# Editing a minibinder against a Marinilabiliales PhoU domain protein

The target was a PhoU domain-containing protein from Marinilabiliales, possibly a single domain of it.

Target sequence: MDQSQMNRKHMIEATVTYLDENATIWQSIAKIGEVKNKIGNISLAINDAAELQSDSKVTMGKVKLTLKRTICEKADIVNDIVEVYAVMNSKDKLAGKMADSASDLFKMKNDDMLRRVKLIIGKATDLQEPLAADYGLNTEQVSDLKADYDHFLELNGQPREYQIKSSMATHSLEELFTEANDLLSNQLDNLIKIFKRRDANFYHGYLKARMVVDY

Starting binder, 66 residues: SKMNSAERIRLLKYLVSKNVKEAQEAKAEANGLEDVPVDDVELTDDEEEAAIRKAFEQLREIEKQQ

The predicted pose of the binder on its target:
Amino acid sequence: MDQSQMNRKHMIEATVTYLDENATIWQSIAKIGEVKNKIGNISLAINDAAELQSDSKVTMGKVKLTLKRTICEKADIVNDIVEVYAVMNSKDKLAGKMADSASDLFKMKNDDMLRRVKLIIGKATDLQEPLAADYGLNTEQVSDLKADYDHFLELNGQPREYQIKSSMATHSLEELFTEANDLLSNQLDNLIKIFKRRDANFYHGYLKARMVVDY
Amino acid sequence: SKMNSAERIRLLKYLVSKNVKEAQEAKAEANGLEDVPVDDVELTDDEEEAAIRKAFEQLREIEKQQ
Repeated sequence: MDQSQMNRKHMIEATVTYLDENATIWQSIAKIGEVKNKIGNISLAINDAAELQSDSKVTMGKVKLTLKRTICEKADIVNDIVEVYAVMNSKDKLAGKMADSASDLFKMKNDDMLRRVKLIIGKATDLQEPLAADYGLNTEQVSDLKADYDHFLELNGQPREYQIKSSMATHSLEELFTEANDLLSNQLDNLIKIFKRRDANFYHGYLKARMVVDY
Repeated sequence: SKMNSAERIRLLKYLVSKNVKEAQEAKAEANGLEDVPVDDVELTDDEEEAAIRKAFEQLREIEKQQ
């Protein structure tokens, strides 16, 4: 949630609080209570939607870069084991494909790195029995690498579900603010105008609560 | 029972944010910076990466329990 949205959320909360503190003035007008309750429910929904949006200072770009480094380090350990197996069994073509260091893998474009890591995982899986028995491969090393690889695909690739879900979450927050503003501007402000002459102090305080204050 | 992709990414973002905050709190305590707001405690690139790596480890552990 950006600063402008936070300021508007604070305004909504201030308005509801102001009305609650002055309930004896307006409570005889049932429509004011009805509209206030709708706005209050939207304010709670805005809080829930805002919490669902992570606000970490660490960017998704940094997260993705860190995961790439982790994958490359784990892949290097696994491909070194496969490479030794290949040399010991005179499989020169396989040994050549397993010769990349963690640094070599990290310098690749993401798609090239993913293709090589997929190959490393595939060969380690196909050769799991001899590698575990004779070359010290821990099956957890392969499964942890596979999990990180799959998470990188989600962050890098085309997770239709992720793109749709993220877009829907953004719309939900903006839709909630739009609903709150419509209720405030088109209903509550008009209802509270009843007090413009009847209770000028109450009306003036309402206008102050409705002001968006920069924080 | 298994999380979909969007749920995993949301959980990952939560874990990263939580782990970064915990690292900031630990650094403030270790360096006597208790008067500094936690959000203003600067982490090095290595400290941030450690918090992120921990989040992926936590995510894997959660997935194993599903």

The site spanned target helices and neighboring loops. Its nonpolar residues, including Val58, Val63 and Leu67, were accompanied by charged ones such as Lys62, Arg69, Glu73, Asp144 and Asp148. The binder met it with two helices joined by a loop.

All structures and outcomes came from prediction and may not reflect real binding. Each variant was made from, and compared with, the best design so far, called the template.

## 1. Y14A/V16S/R60F

In simulations, Y14A/V16S/R60F bound far less favorably than the template. No reliable pose emerged. In binder helix 1, Tyr14 had only grazed the target, while Val16 had rested against target Val58 and Val63. In helix 2, Arg60 had formed salt bridges with target Asp144 and Asp148. Serine offers less nonpolar surface and phenylalanine no charge, so either could have contributed.

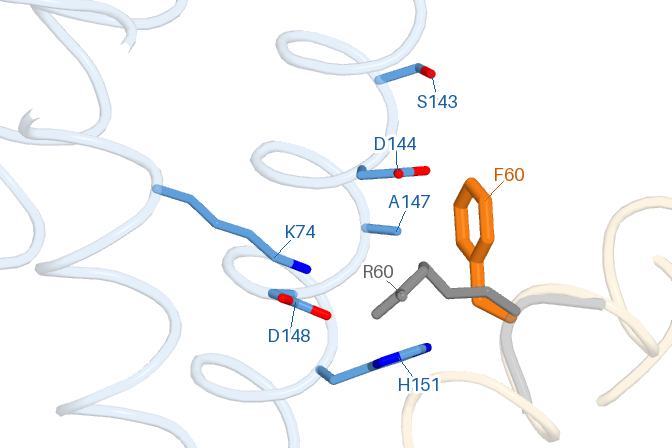
R60F overlaid on the template pose near target Asp144 and Asp148, with the old side chain gray, the new one orange and target residues blue. Dashes in these pictures mark polar contacts in a single prediction; the text follows the consensus of the predictions, so the two can differ.

## 2. D39E/R53E/R60L

The computed outcome of D39E/R53E/R60L was strongly negative for binding. The complex could not be modelled with confidence. Loop residue Asp39 had made a backbone hydrogen bond to target Lys57, and Arg53 in helix 2 had paired with target Glu73. Reversing that charge while removing the Arg60 salt bridges probably spoiled the match to the target's acidic residues.

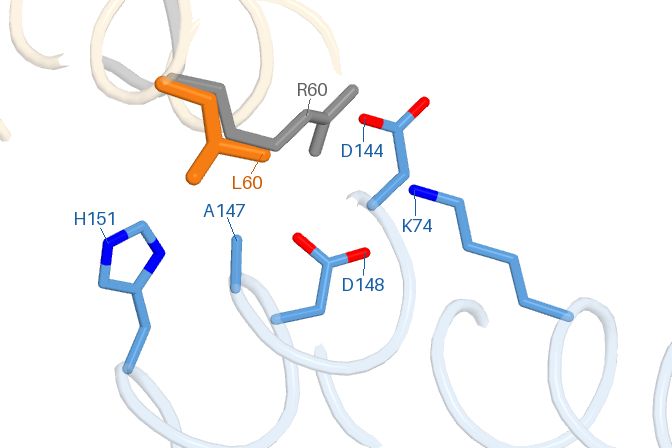
R60L overlaid on the template pose near target Lys74, Asp144 and Asp148.

## 3. D39L

Incorporating D39L was predicted to leave affinity about the same. The backbone hydrogen bond to target Lys57 gave way to contact between the leucine and target Asp55. This loop position apparently did not need an acidic side chain.

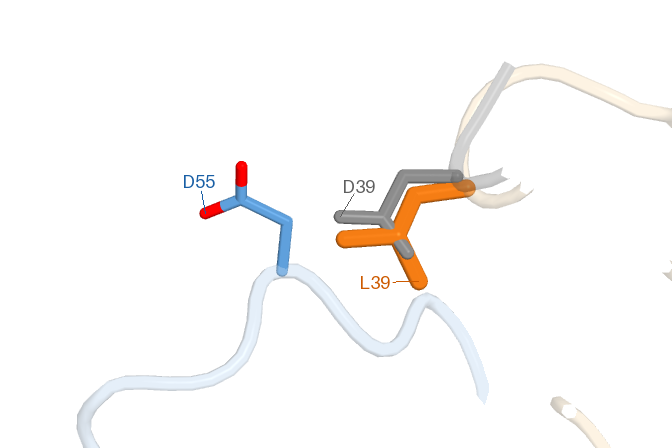
D39L beside target Asp55, with the old binder overlaid on the new pose.

## 4. R53Q

R53Q weakened predicted binding and left the pose uncertain. Binder Arg53 had hydrogen-bonded to target Thr70 and formed a salt bridge with Glu73, despite the like charge of target Arg69 nearby. Glutamine can hydrogen-bond but is shorter and neutral, suggesting that arginine's reach and charge outweighed that repulsion.

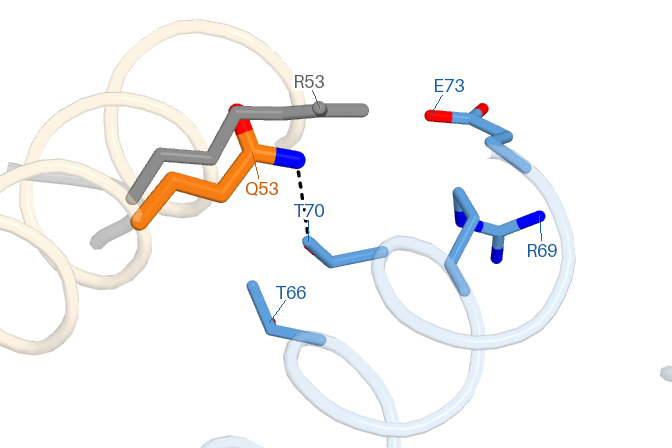
R53Q near target Arg69, Thr70 and Glu73.

## 5. R8Y

R8Y yielded a binder modelled as roughly equivalent to the template. Arg8 in helix 1 had formed a salt bridge with target Glu154, whereas tyrosine lay against both Glu154 and His151. The ring's contacts may have offset the lost charge pair.

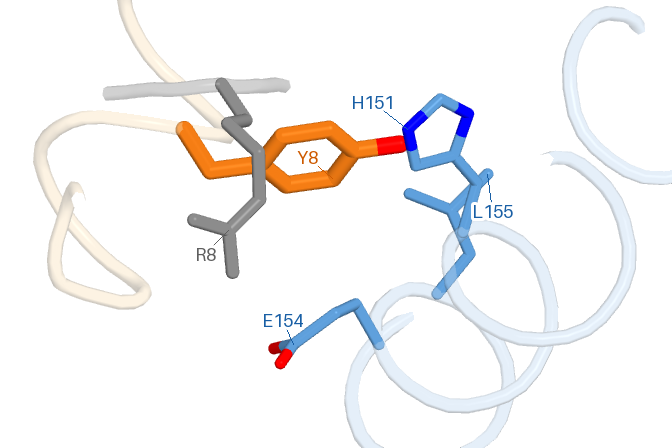
R8Y near target His151, Glu154 and Leu155.

## 6. S17L/I52F/F56L

With S17L/I52F/F56L, the binder was expected to bind less tightly. Its placement was unresolved. Ser17 in helix 1 had only skimmed a target loop. In helix 2, Ile52 had contacted target Val58, Val63 and Thr66, and Phe56 had covered Val63 and Leu67. All the replacements were hydrophobic, so shape may have mattered, but no single edit could be blamed.

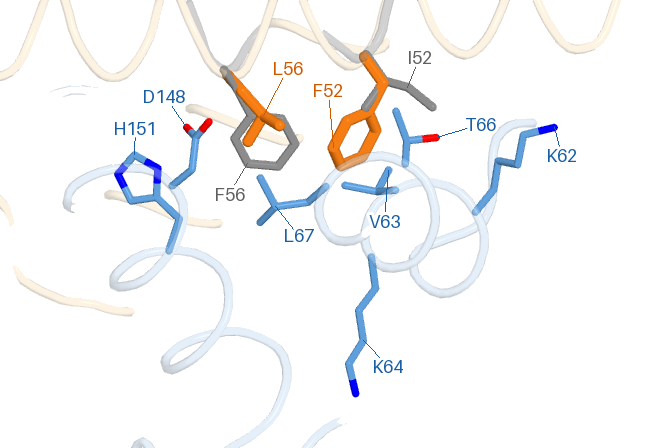
I52F/F56L overlaid on the template pose near target Val63, Thr66 and Leu67.

## 7. I52Q

In simulations, the I52Q variant bound much less favorably. It found no dependable pose. The edit put a polar amide where isoleucine had fitted against target Val58, Val63 and Thr66. Burying an amide without hydrogen-bond partners is costly, which plausibly explained the drop.

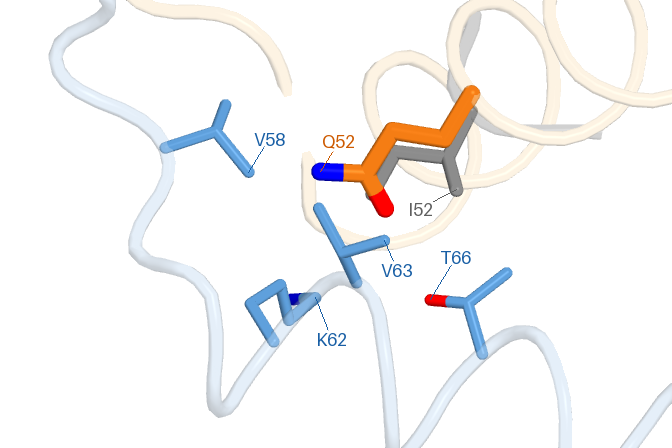
I52Q overlaid on the template pose among target Val58, Lys62, Val63 and Thr66.

## 8. K21H/Q24S/D39G

For K21H/Q24S/D39G, the computed outcome was strongly positive for binding. This variant became the template. Helix 1 positions 21 and 24 made no lasting target contact before or after, and Gly39 only brushed target Lys57, without the earlier hydrogen bond.

The pose shifted, however. Binder Arg8 settled against target Glu154, binder Lys13 gained a hydrogen bond to target Gln158, and binder Val16 traded target Val58 for Ile164. A more flexible loop might have allowed this, but the edited residues' own contacts did not explain the gain, and none could be credited alone.

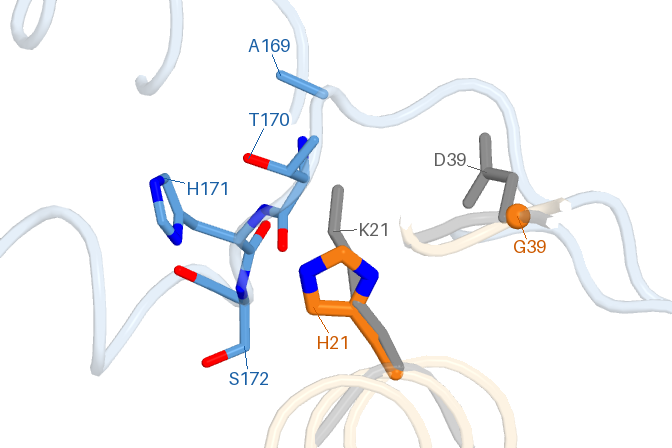
K21H/D39G with target Ala169, Thr170, His171 and Ser172, the old binder overlaid on the new pose.

## 9. K13L/R53T/E63H

Incorporating K13L/R53T/E63H was predicted to reduce affinity sharply. Leu13 kept the lysine's contacts with target Met60 and Tyr162 and added Ile164 and Met168, but lost the hydrogen bond to Gln158. In helix 2, Thr53 gave up the bonds to target Thr70 and Glu73, and His63 lost the glutamate's bond to target His151. The added nonpolar contact apparently could not make up for these polar losses.

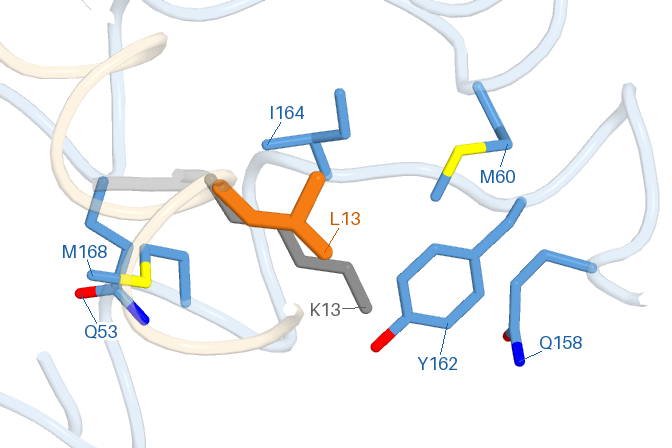
K13L among target Met60, Gln158, Tyr162, Ile164 and Met168.

## 10. R8K/E49I/F56A

R8K/E49I/F56A greatly weakened modelled binding. No trustworthy complex was obtained. Lys8 preserved the charge that had paired with target Glu154, but isoleucine could not replace the salt bridge from Glu49, in helix 2, to target Arg69. Alanine also removed the ring that had covered target Val63 and Leu67. The last two edits seemed the likelier causes.

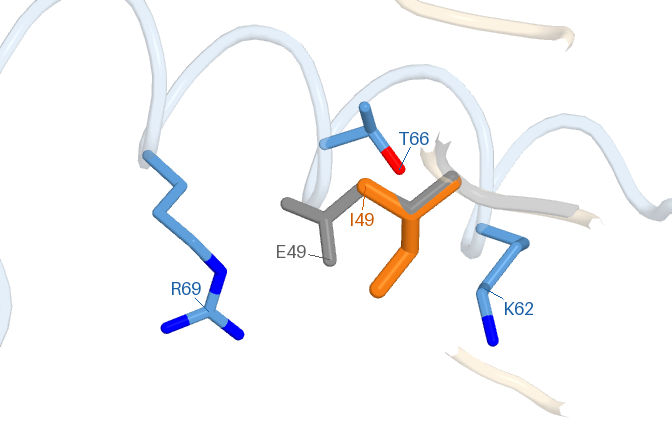
E49I overlaid on the template pose near target Lys62, Thr66 and Arg69.

## 11. G39K/E42Y/E48S

G39K/E42Y/E48S yielded a looser binder in the prediction. In the binder loop, Lys39 restored the backbone hydrogen bond to target Lys57, and Tyr42 leaned on that lysine, which Glu42 had scarcely reached. In helix 2, Ser48 lost the glutamate's salt bridge to target Lys62 and its contact with Val58. That loss, or giving up the glycine, may have outweighed the new loop contacts.

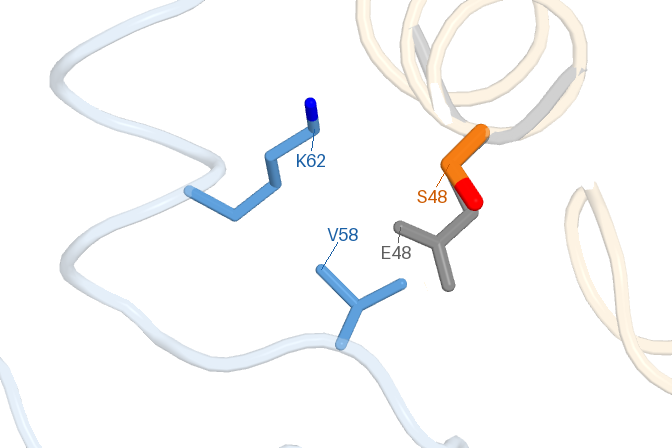
E48S near target Val58 and Lys62, with the old binder overlaid on the new pose.

## 12. S17L

With S17L, the binder was expected to bind more tightly. The edit was carried into the template. Serine had made only glancing contacts, whereas leucine nestled among target Leu52, Asp55, Ser56, Ile164 and Ser166, probably filling space between two target loops. Binder Arg10 also gained contact with target Ala169, Thr170 and His171, including a hydrogen bond to the Thr170 backbone, while binder Val16 left target Val63.

This suggested that I52F, F56L or both had hurt variant 6, although that variant came from an earlier template.

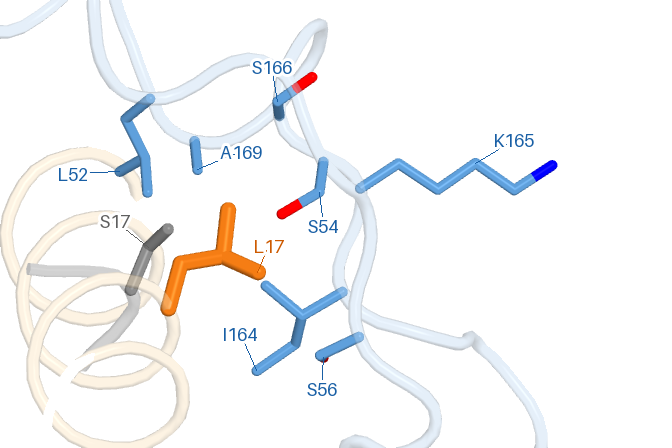
S17L among target Leu52, Ser56, Ile164 and Ser166.

## 13. L12P

The L12P variant bound far less favorably in simulations. Its position on the target was uncertain. Binder Leu12 had only lightly touched target Val63 and Leu155, so lost contact seemed an insufficient explanation. Proline lacks a backbone amide hydrogen and probably disrupted helix 1.

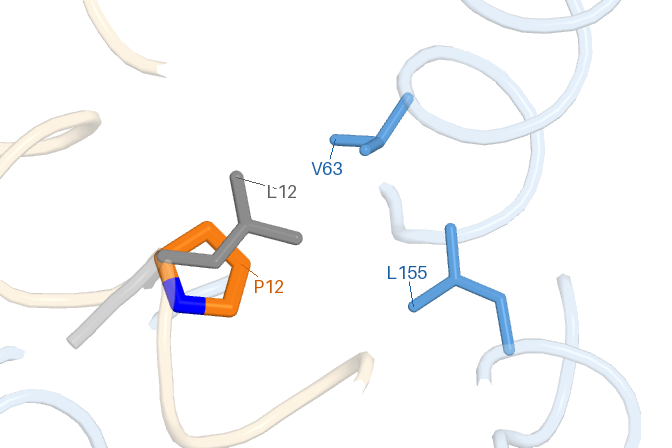
L12P overlaid on the template pose near target Val63 and Leu155.

## 14. I9T/R10Y/E48F

The computed effect of I9T/R10Y/E48F on binding was strongly negative. In helix 1, Thr9 kept contact with target Gln158 but lost Glu154. Tyr10 met target Met168 instead of Ala169 through His171, giving up the backbone hydrogen bond, and binder Tyr14 lost its bond to target Asp48. Binder Phe48 added target Lys57 and Lys62 to its Val58 contact, but this apparently did not compensate for the loosened helix 1.

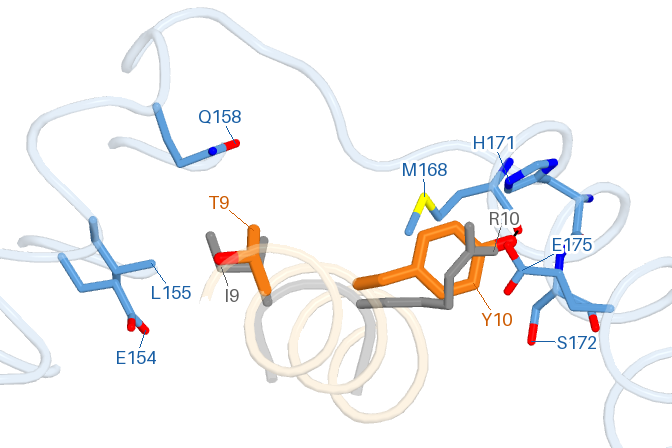
I9T/R10Y near target Glu154, Gln158, Met168 and His171.

## 15. R10K/E49D/R53M

Incorporating R10K/E49D/R53M was predicted to cut affinity substantially. Lys10 retained only target His171, and binder Tyr14 again let go of target Asp48. Asp49 kept the salt bridge to target Arg69 and added bonds to Lys62 and Thr66. Met53 touched target Thr66 but lost the bonds to Thr70 and Glu73. The two arginine replacements were therefore the likelier causes, though neither was isolated here.

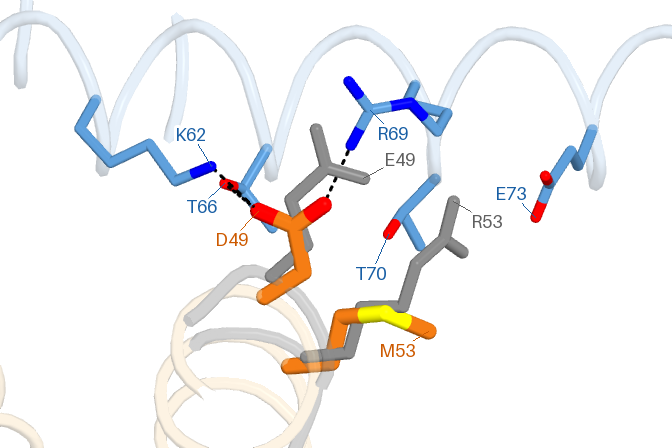
E49D/R53M near target Lys62, Thr66, Arg69, Thr70 and Glu73.

## The final design

The best design was variant 12, carrying S17L/K21H/Q24S/D39G. It was predicted to bind far better than the start, with a confidently modelled interface.

Final sequence: SKMNSAERIRLLKYLVLKNVHEASEAKAEANGLEDVPVGDVELTDDEEEAAIRKAFEQLREIEKQQ

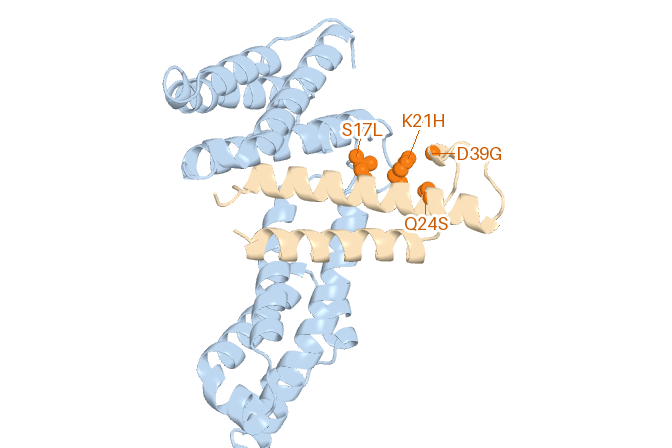
The final complex, with the target pale blue, the binder pale orange and side chains that differ from the start as orange spheres.

## What this target wants

The predictions favored a hydrophobic center: binder Ile52 and Phe56 over the target's Val63 patch, Val16 against target Val58 and Ile164, and Leu17 between the target loops. Single edits supported isoleucine over glutamine at 52 and leucine over serine at 17.

Around that center, they favored matched polar partners. Binder Arg53 paired with target Glu73, and every variant replacing it fared worse. With support only from combined edits, the predictions also favored binder Arg60 facing target Asp144 and Asp148, Arg10 reaching the Thr170 backbone, Lys13 bonding to Gln158, and acidic residues at binder 49 and 63 facing target Arg69 and His151.

Binder positions 8 and 39 tolerated tyrosine and leucine, respectively, in the starting design, and His21, Ser24 and Gly39 were favored as a set. The predictions argued against proline within helix 1, polar or smaller side chains in the hydrophobic center, and trading the arginines at 10, 53 and 60 for nonpolar contact.